The target, a DUF3489 domain-containing protein from Alphaproteobacteria: MASQTPKSSNHKKSKANTAAVSKAATAKPSKLDRVVTLLRQKKGASLEELCTITGWQIHSVRGAIAGSLKKKGHVITSEKIDGIRRYRIGETE

The starting binder, a 119-residue nanobody: QVQLVESGGGLVQAGGTLKLSCAASGSISSIYAMAWYRQAPGKQRELVASIFQGGETDYADSVKGRFTISKDNAENTLYLRMNSLKPEDTAVYYCKALDYEYGGLYSYWGQGTQVTVSS

Predicted starting complex, target first:
């Protein structure tokens, strides 16, 4: 069906993935998506835990929290628990 | 309750090779990610290499091409093969695991193993 078959605009670019090899933001779960996943936990995540799941250095994790997630509309809060700062995605408050 | 025990550290001359091991034991559910960190005297602990569920690996620029992270899923053992060691690699190396358990992801650290590279 037409809505069933790929129309012009949405005709899956699955093979184009190879052509767009330089595009970091492909359709598969990104490292930023991993960050969001951990930050949505009730206990949140420390910067080191975020480094572990992304392979990023701490400055890149800080940049994601201060920039990328904020630009996407996430509200990030943090608190120190047992001497370790843990970050969470909070509600829009 | 996951216990991580590192081994394989020691003294080695520059250019040398070491292989670190980290045996995970205890009530392991589902390892989400594991990593090696290191901390040199007076410095912050830094990520050296990581392996994410599904096998994707990442390396710090300073070790890329020299170090290889791998995991033996049957033995729940994480490895770090370190080639072409430099004095700058001198540090205590720590194993870290994120295990998915009831209540979410839990972080566990080993006690560390010393690596000393003499010039």
């Amino acid at each position: 069906m037409a809505s069933q078959t790929p129309k012009s605009s949405n005709h899956k670019k699955s093979k184009a993935n190879t052509a767009a090899v330089s595009k970091a933001a492909t359709a598969k779960p990104s490292k930023l998506d991993r960050v969001v996943t951990l930050l949505r936990q009730k206990k949140g995540a420390s910067l080191e835990e975020l480094c572990t799941i992304t392979g990023w250095q701490i400055h890149s994790v800080r940049g994601a929290i201060a920039g990328s997630l904020k630009k996407k509309g996430h509200v990030i809060t943090s608190e120190k628990i047992d001497g370790i700062r843990r970050y969470r995605i909070g509600e829009t408050e | 309750q996951v216990q991580l025990v590192e081994s394989g550290g020691g003294l080695v001359q520059a250019g040398g090779t070491l292989k670190l091991s980290c045996a995970a034991s205890g009530s392991i559910s589902s390892i989400y990610a594991m990593a090696w960190y290191r901390q040199a005297p007076g410095k912050q602990r830094e990520l050296v290499a990581s392996i994410f569920q599904g096998g994707e690996t990442d390396y710090a620029d300073s070790v890329k091409g020299r170090f290889t992270i791998s995991k033996d899923n049957a033995e729940n053992t994480l490895y770090l093969r370190m080639n072409s060691l430099k004095p700058e690699d001198t540090a205590v190396y720590y194993c870290k695991a994120l295990d998915y358990e009831y209540g979410g992801l839990y972080s566990y650290w080993g006690q560390g193993t010393q690596v000393t590279v003499s010039s």

The site lay mainly on the target's helices and adjoining loops. It offered basic Lys31 and Arg34, hydrophobic Leu38 and Ile53, acidic Glu48 and Glu49, polar Thr52, and a loop carrying Gln41, Lys42 and Lys43. Numbering is sequential along each chain and follows no antibody scheme.

All structures were computed, and every outcome came from comparing predicted interfaces, with nothing measured. Each design was built on the best one so far, called the parent sequence.

## Design 1: D58Y/L105N

Binder Asp58, in CDR2, formed a salt bridge with target Lys31 and rested on Gly55. Binder Leu105, in CDR3, lay against target Leu38, with backbone hydrogen bonds to Gln41 and Lys43. By prediction, D58Y/L105N probably impaired binding severely. No reliable pose emerged, so crowding at 58 and lost hydrophobic contact at 105 were only possible causes.

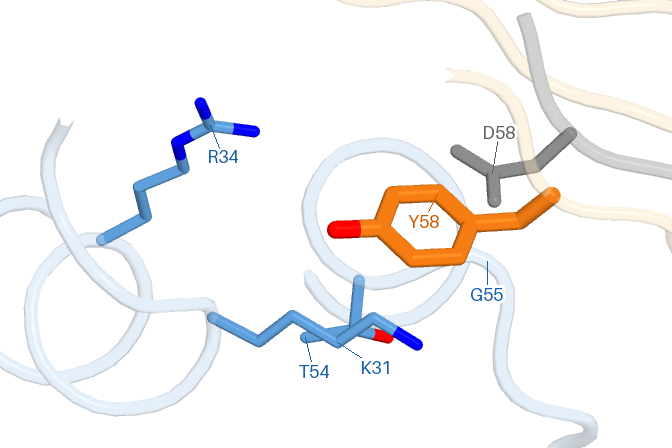
D58Y near target Lys31, Arg34 and Gly55, with the old side chain gray, the new one orange and target residues blue. Here and below, any dashes link polar atoms that lie close in one sampled model; the discussion ignores those that don't recur across predictions.

## Design 2: D58T/Y106R

Binder Asp58 paired with target Lys31, while binder Tyr106 only grazed target Lys43. Against the target, this variant was predicted to perform worse than the parent sequence. Thr58 kept the Gly55 contact but offered Lys31 a hydrogen bond in place of the salt bridge. Arg106 found no lasting partner, and binder Leu105 lost its bond to Lys43. A positive charge may have suited the lysine-bearing loop poorly.

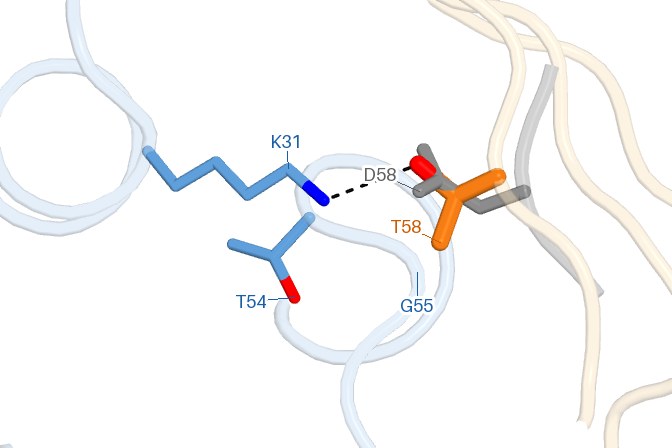
D58T beside target Lys31, Thr54 and Gly55.

## Design 3: A33E/L98N

Binder Ala33, in CDR1, touched target Ile53, and binder Leu98, in CDR3, lay against target Glu49 and Thr52. The takeaway was that predicted binding deteriorated sharply. The binder could not be placed reliably, plausibly because charged and polar groups are costly to bury where nonpolar ones had fitted.

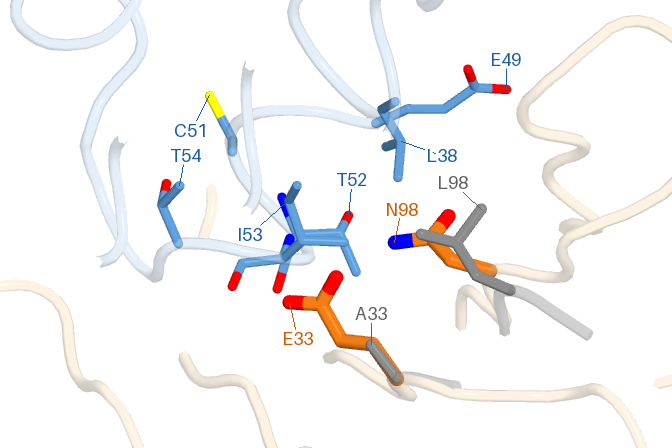
A33E/L98N laid onto the parent's pose, near target Glu49, Thr52 and Ile53.

## Design 4: E56S/S107T

Binder Glu56, in CDR2, made a salt bridge with target Arg34, and binder Ser107, in CDR3, brushed target Glu49. The bottom line was much poorer predicted binding, with no dependable pose. Short, neutral serine could not replace the salt bridge, although this pair alone could not separate the two substitutions.

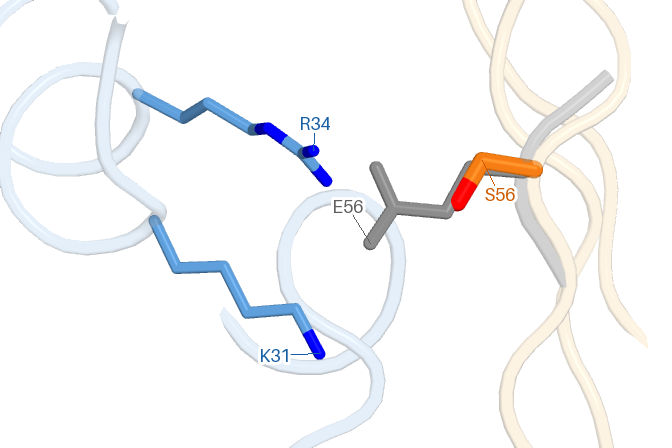
E56S laid onto the parent's pose, near target Lys31 and Arg34.

## Design 5: A35E/D58W

Binder Ala35, in CDR1, scarcely reached target Thr52, and binder Asp58 met target Lys31 and Gly55. A35E/D58W probably weakened binding greatly, according to the prediction. No convincing complex formed. A buried charge at 35 or a bulky ring at 58 could have been responsible.

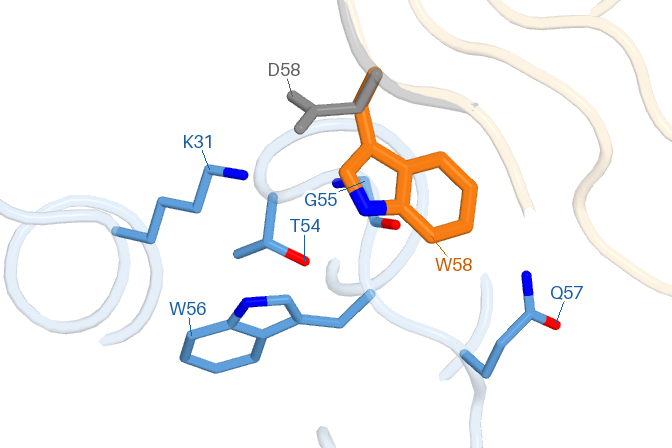
D58W laid onto the parent's pose, near target Lys31, Gly55 and Trp56.

## Design 6: G104S/S107T

Binder Gly104 and Ser107 lightly touched target Gln41 and Glu49, respectively. The modelled variant performed on par with the parent sequence, which was retained. Ser104 still grazed Gln41, and Thr107 hydrogen-bonded to Glu49. Binder Phe52 and Tyr100 gained packing, while Leu105 lost its bond to target Lys43. Since Thr107 seemed tolerated, E56S became the likelier cause of the loss in design 4.

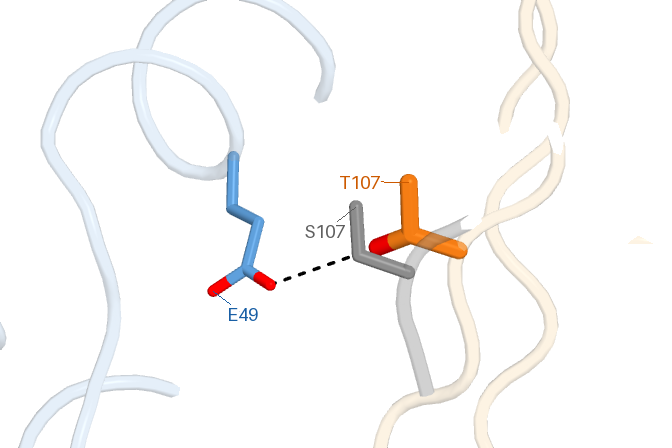
S107T beside target Glu49.

## Design 7: D58E/Y106W

Binder Asp58 bridged to target Lys31, and binder Tyr106 skimmed target Lys43. The takeaway was that computed binding deteriorated steeply, leaving no trustworthy pose. Glutamate preserved the charge, so its extra length, the larger ring at 106, or both presumably mattered.

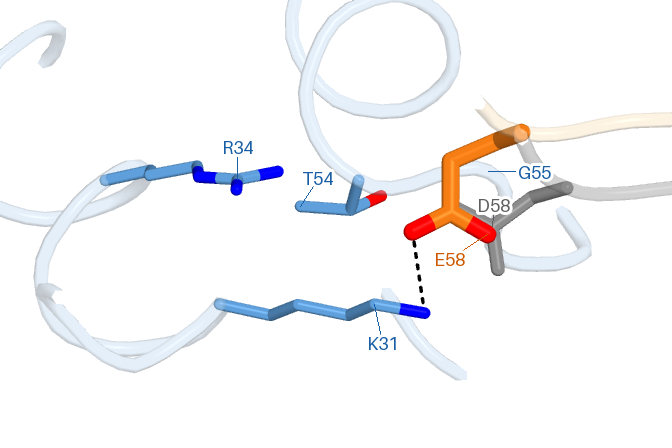
D58E near target Lys31, Arg34 and Gly55.

## Design 8: F52L/D58N

Binder Phe52, in CDR2, lay against target Arg34 and Ile53, while binder Asp58 met target Lys31 and Gly55. The bottom line was improved predicted binding, and this design became the parent sequence.

Leu52 kept the Ile53 contact, and Asn58 hydrogen-bonded to Lys31 while staying on Gly55. Binder Ser50 gained packing against target Thr52 and a hydrogen bond to its backbone, and binder Tyr100 bonded to target Gln41. The smaller leucine may have let CDR2 settle closer. Neither substitution was isolated, but the Lys31 salt bridge was evidently dispensable here.

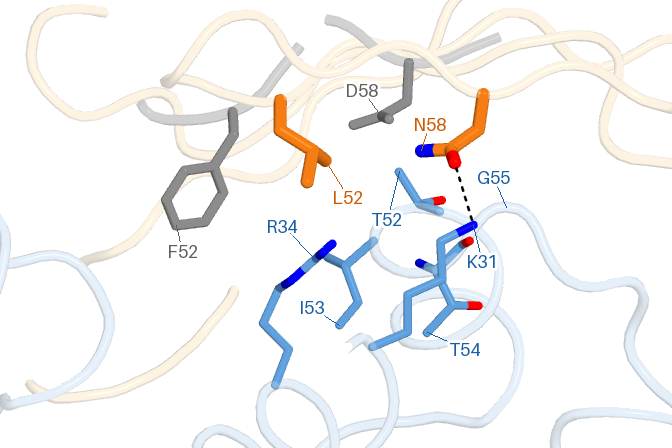
F52L/D58N among target Lys31, Arg34, Thr52, Ile53 and Gly55.

## Design 9: Y32W/L98Y

Binder Tyr32, in CDR1, touched target Ile53, and binder Leu98 touched target Glu49, Thr52 and Ile53. The variant was predicted to perform far worse than the parent sequence. The pose shifted, with Trp32 reaching target Pro29 and Arg34, and Tyr98 reaching target Leu38. New salt bridges appeared, but binder framework residues Tyr37 and Arg45 lost their bonds to target Glu48. The larger rings probably pushed the binder out of a better fit.

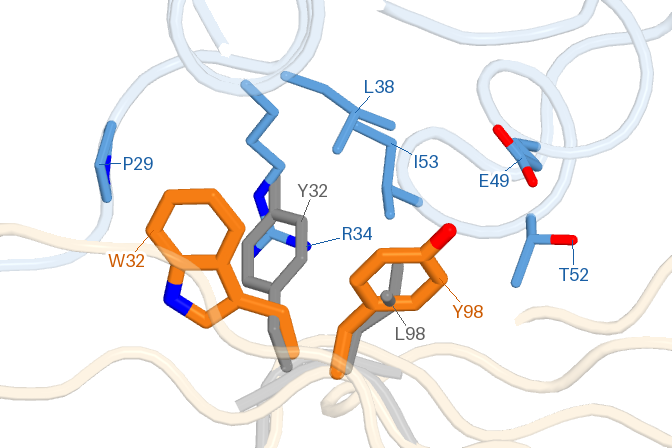
Y32W/L98Y near target Pro29, Arg34, Leu38 and Ile53, with the old binder laid onto the new pose.

## Design 10: L52Q/G104W

Binder Leu52 rested on target Ile53, and binder Gly104 just reached target Lys43. The takeaway was a large deterioration in predicted binding. No pose was credible, perhaps because polar glutamine matched Ile53 poorly or tryptophan crowded the target loop.

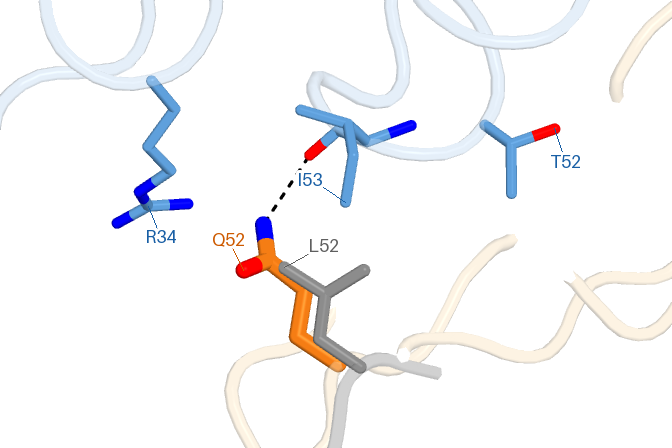
L52Q near target Arg34, Thr52 and Ile53.

## Design 11: E56D/G104F

Binder Glu56 paired with target Arg34, and binder Gly104 grazed target Lys43. The bottom line was poorer computed binding. Asp56 bridged to target Lys28 as well as Arg34, and Phe104 lay against target Lys42 and Lys43. However, binder Leu105 lost its bond to Lys43, and binder Tyr106 its packing there. With gains as well as losses, the contacts did not clearly explain the decline.

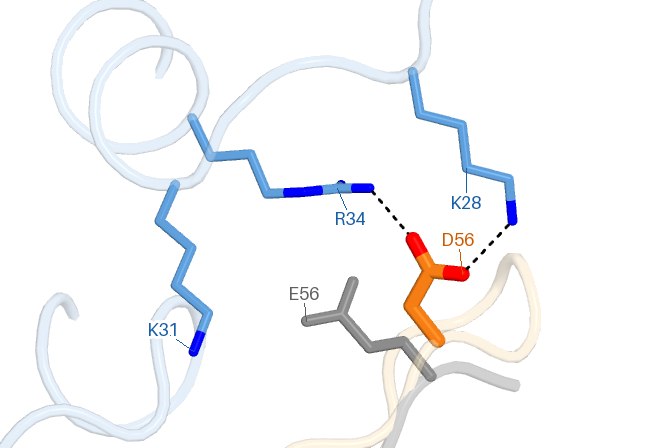
E56D among target Lys28, Lys31 and Arg34.

## Design 12: A33I/N58L

Binder Ala33 brushed target Thr52, and binder Asn58 hydrogen-bonded to target Lys31. As modelled, A33I/N58L probably impaired binding badly, and no reliable placement was found. Leucine's side chain cannot make that hydrogen bond, and isoleucine may have been too large for position 33.

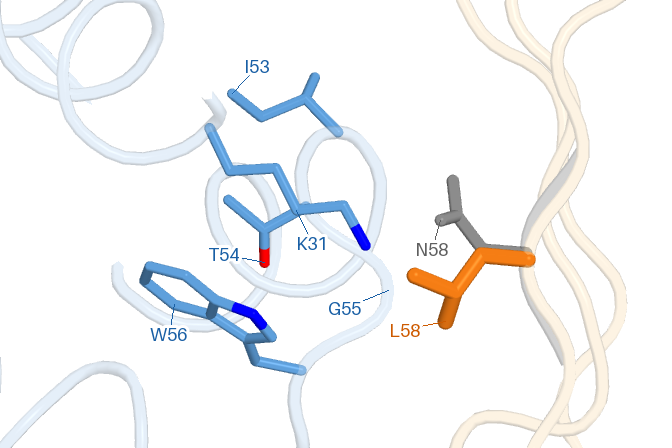
N58L laid onto the parent's pose, near target Lys31, Ile53 and Gly55.

## Design 13: Y100I/G104V

In CDR3, binder Tyr100 touched and hydrogen-bonded to target Gln41, while binder Gly104 hardly met target Lys43. The variant was predicted to perform better than the parent sequence, and both substitutions were carried forward.

Ile100 kept the packing against Gln41, and Val104 lay against target Lys42 and Lys43. Binder Tyr102 and Gly103 gained backbone hydrogen bonds to Lys42, while binder Leu105 and Tyr106 lost contacts with Lys43. Compact branched side chains may have helped the two loops line up, although the credit could not be divided.

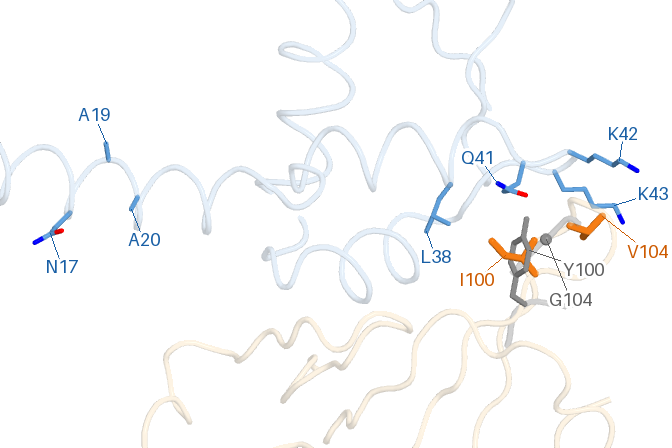
Y100I/G104V near target Leu38, Gln41, Lys42 and Lys43.

## Design 14: S50D/L98R

Binder Ser50, in CDR2, hydrogen-bonded to the backbone of target Thr52, and binder Leu98 touched target Glu49 and Thr52. The takeaway was that expected binding deteriorated greatly, with no dependable pose. Although arginine might seem a match for Glu49, burying charges around Thr52 probably cost more than any pairing could repay.

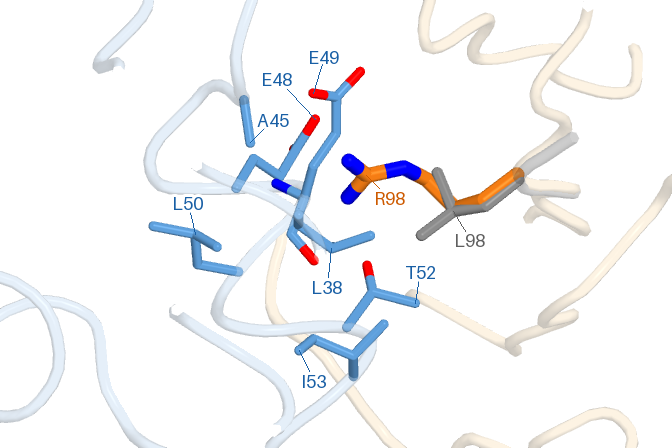
L98R laid onto the parent's pose, near target Glu48, Glu49 and Thr52.

## Design 15: L98F/I100N

Binder Leu98 sat against target Glu49 and Thr52, and binder Ile100 against target Gln41. The bottom line was far poorer predicted binding and no convincing complex. Every replacement of Leu98 so far had accompanied a large loss, suggesting that its shape mattered as well as its hydrophobicity, though each came with a second substitution.

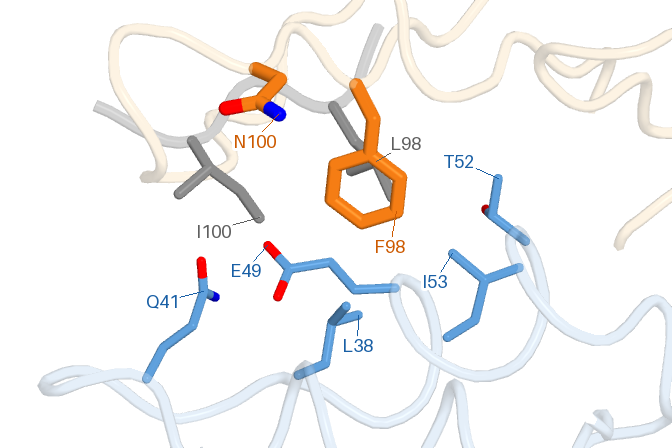
L98F/I100N among target Leu38, Gln41, Glu49 and Thr52.

## Design 16: E56Y/G103I

Binder Glu56 touched target Lys28 and bridged to Arg34, and binder Gly103 shared a backbone hydrogen bond with target Lys42. E56Y/G103I probably impaired binding, judging by the prediction. Tyr56 lay against Arg34 without a salt bridge. Ile103 kept its backbone bond and added packing, but binder Tyr102 lost its bond to Lys42. The new packing apparently did not repay the lost polar interactions.

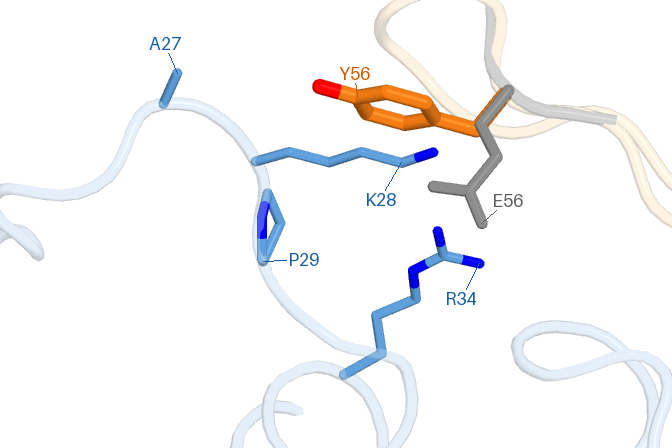
E56Y near target Lys28, Pro29 and Arg34, with the old binder laid onto the new pose.

## Design 17: S50L/S107P

Binder Ser50 and Ser107 hydrogen-bonded to the target's Thr52 backbone and Glu49, respectively. The modelled variant performed far worse than the parent sequence and had no trustworthy pose. Both hydroxyl groups were gone; leucine may also have crowded Thr52, and proline may have distorted CDR3.

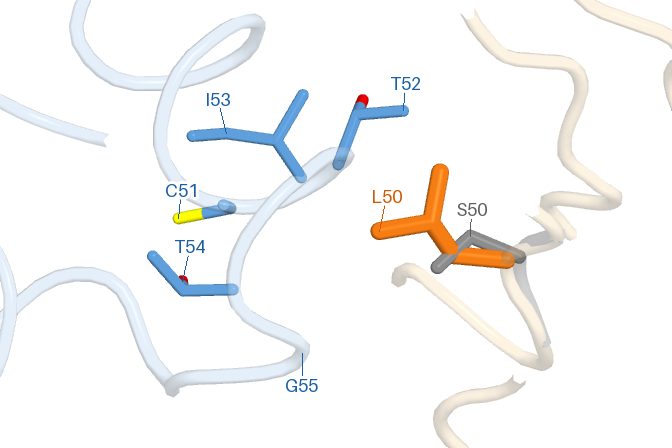
S50L laid onto the parent's pose, near target Cys51, Thr52 and Ile53.

## Design 18: S29G/Q53D

Neither binder Ser29, in CDR1, nor binder Gln53, in CDR2, had a consistent target contact. The takeaway was that predicted binding improved, and this design became the parent sequence.

Asp53 formed a salt bridge with target Arg34. Binder Tyr32 gained a hydrogen bond to that arginine and packing against it and target Thr37, while binder Tyr37 and Leu47 lost contacts with target Glu48 and Thr52, respectively. The new charge pair seemed the likelier cause, since Gly29 still had no regular partner, but an effect on loop shape remained possible.

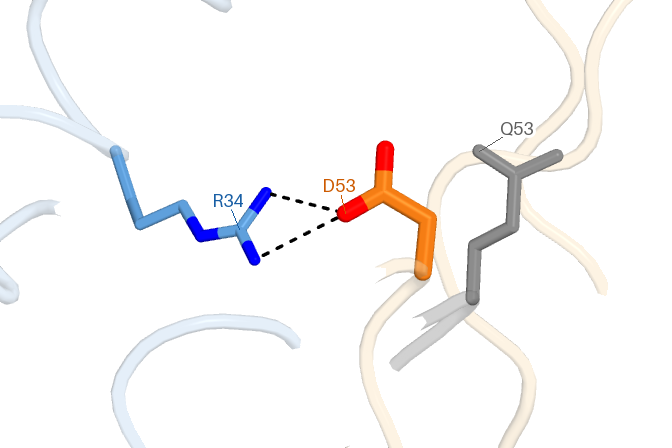
Q53D beside target Arg34.

## Design 19: L52Y/G103W

Binder Leu52 touched target Arg34 and Ile53, and binder Gly103 bonded to the backbone of target Lys42. The bottom line was much poorer computed binding. Tyr52 left Ile53 and lay against target Pro29 and Arg34, while Trp103 kept its backbone bond and leaned on Lys42. The framework gained packing, but binder Tyr32 and Asp53 lost their hold on Arg34. The larger ring at 52 may have disrupted that network.

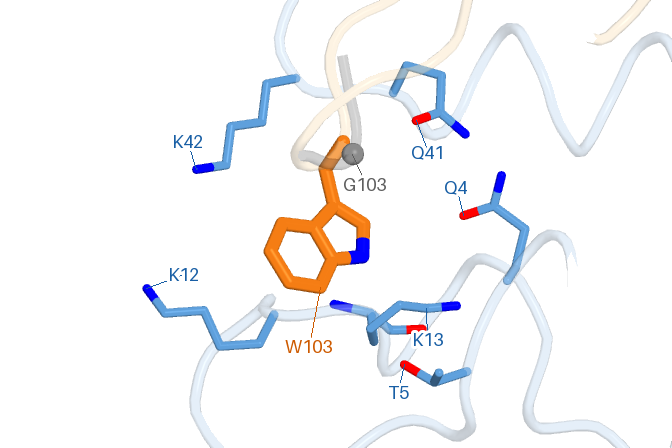
G103W near target Gln41 and Lys42, with the old binder laid onto the new pose.

## The final design

The best sequence overall was design 18: QVQLVESGGGLVQAGGTLKLSCAASGSIGSIYAMAWYRQAPGKQRELVASILDGGETNYADSVKGRFTISKDNAENTLYLRMNSLKPEDTAVYYCKALDIEYGVLYSYWGQGTQVTVSS

It carried S29G/F52L/Q53D/D58N/Y100I/G104V and was predicted to bind far better than the starting nanobody, through a confidently modelled interface.

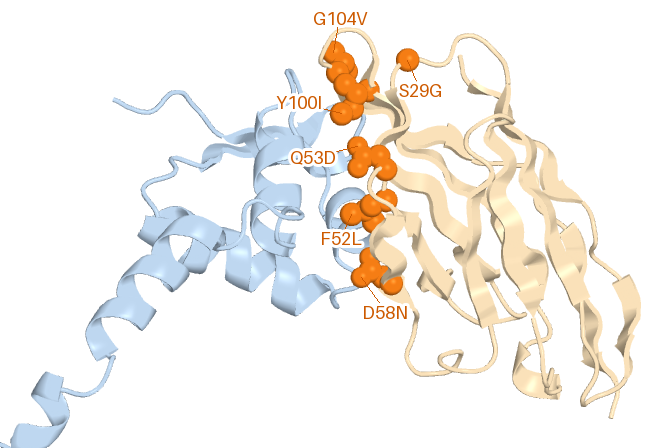
The final complex, with the target pale blue, the binder pale orange and side chains that differ from the start as orange spheres.

## What the target wanted

Because substitutions came in pairs, preferences at single positions remained inferences. Around target Arg34, the predictions favored binder Asp53 and Glu56 for salt bridges, Tyr32 for hydrogen bonding and packing, and a medium-sized aliphatic Leu52 that also reached target Ile53. Opposite target Lys31, they favored short, polar Asn58.

Around target Thr52 and its neighboring glutamates, they favored keeping the binder's small Ala33, Ala35 and Ser50, aliphatic Leu98 and Leu105, and a hydroxyl at 107. Binder Tyr37, Arg45 and Lys96 supplied polar contacts there but were never varied. Along the target loop from Gln41 to Lys43, they favored binder Ile100 and Val104 for compact packing, with Gly103 pairing backbone to backbone.

The predictions argued against larger rings at binder positions 32, 52, 58, 98, 103 and 104, new charges near target Thr52, and removal of the acid at binder position 56. Extra contacts from bulky side chains repeatedly came with weaker predicted binding, so the favored side chains were those that fitted the space and matched its chemistry.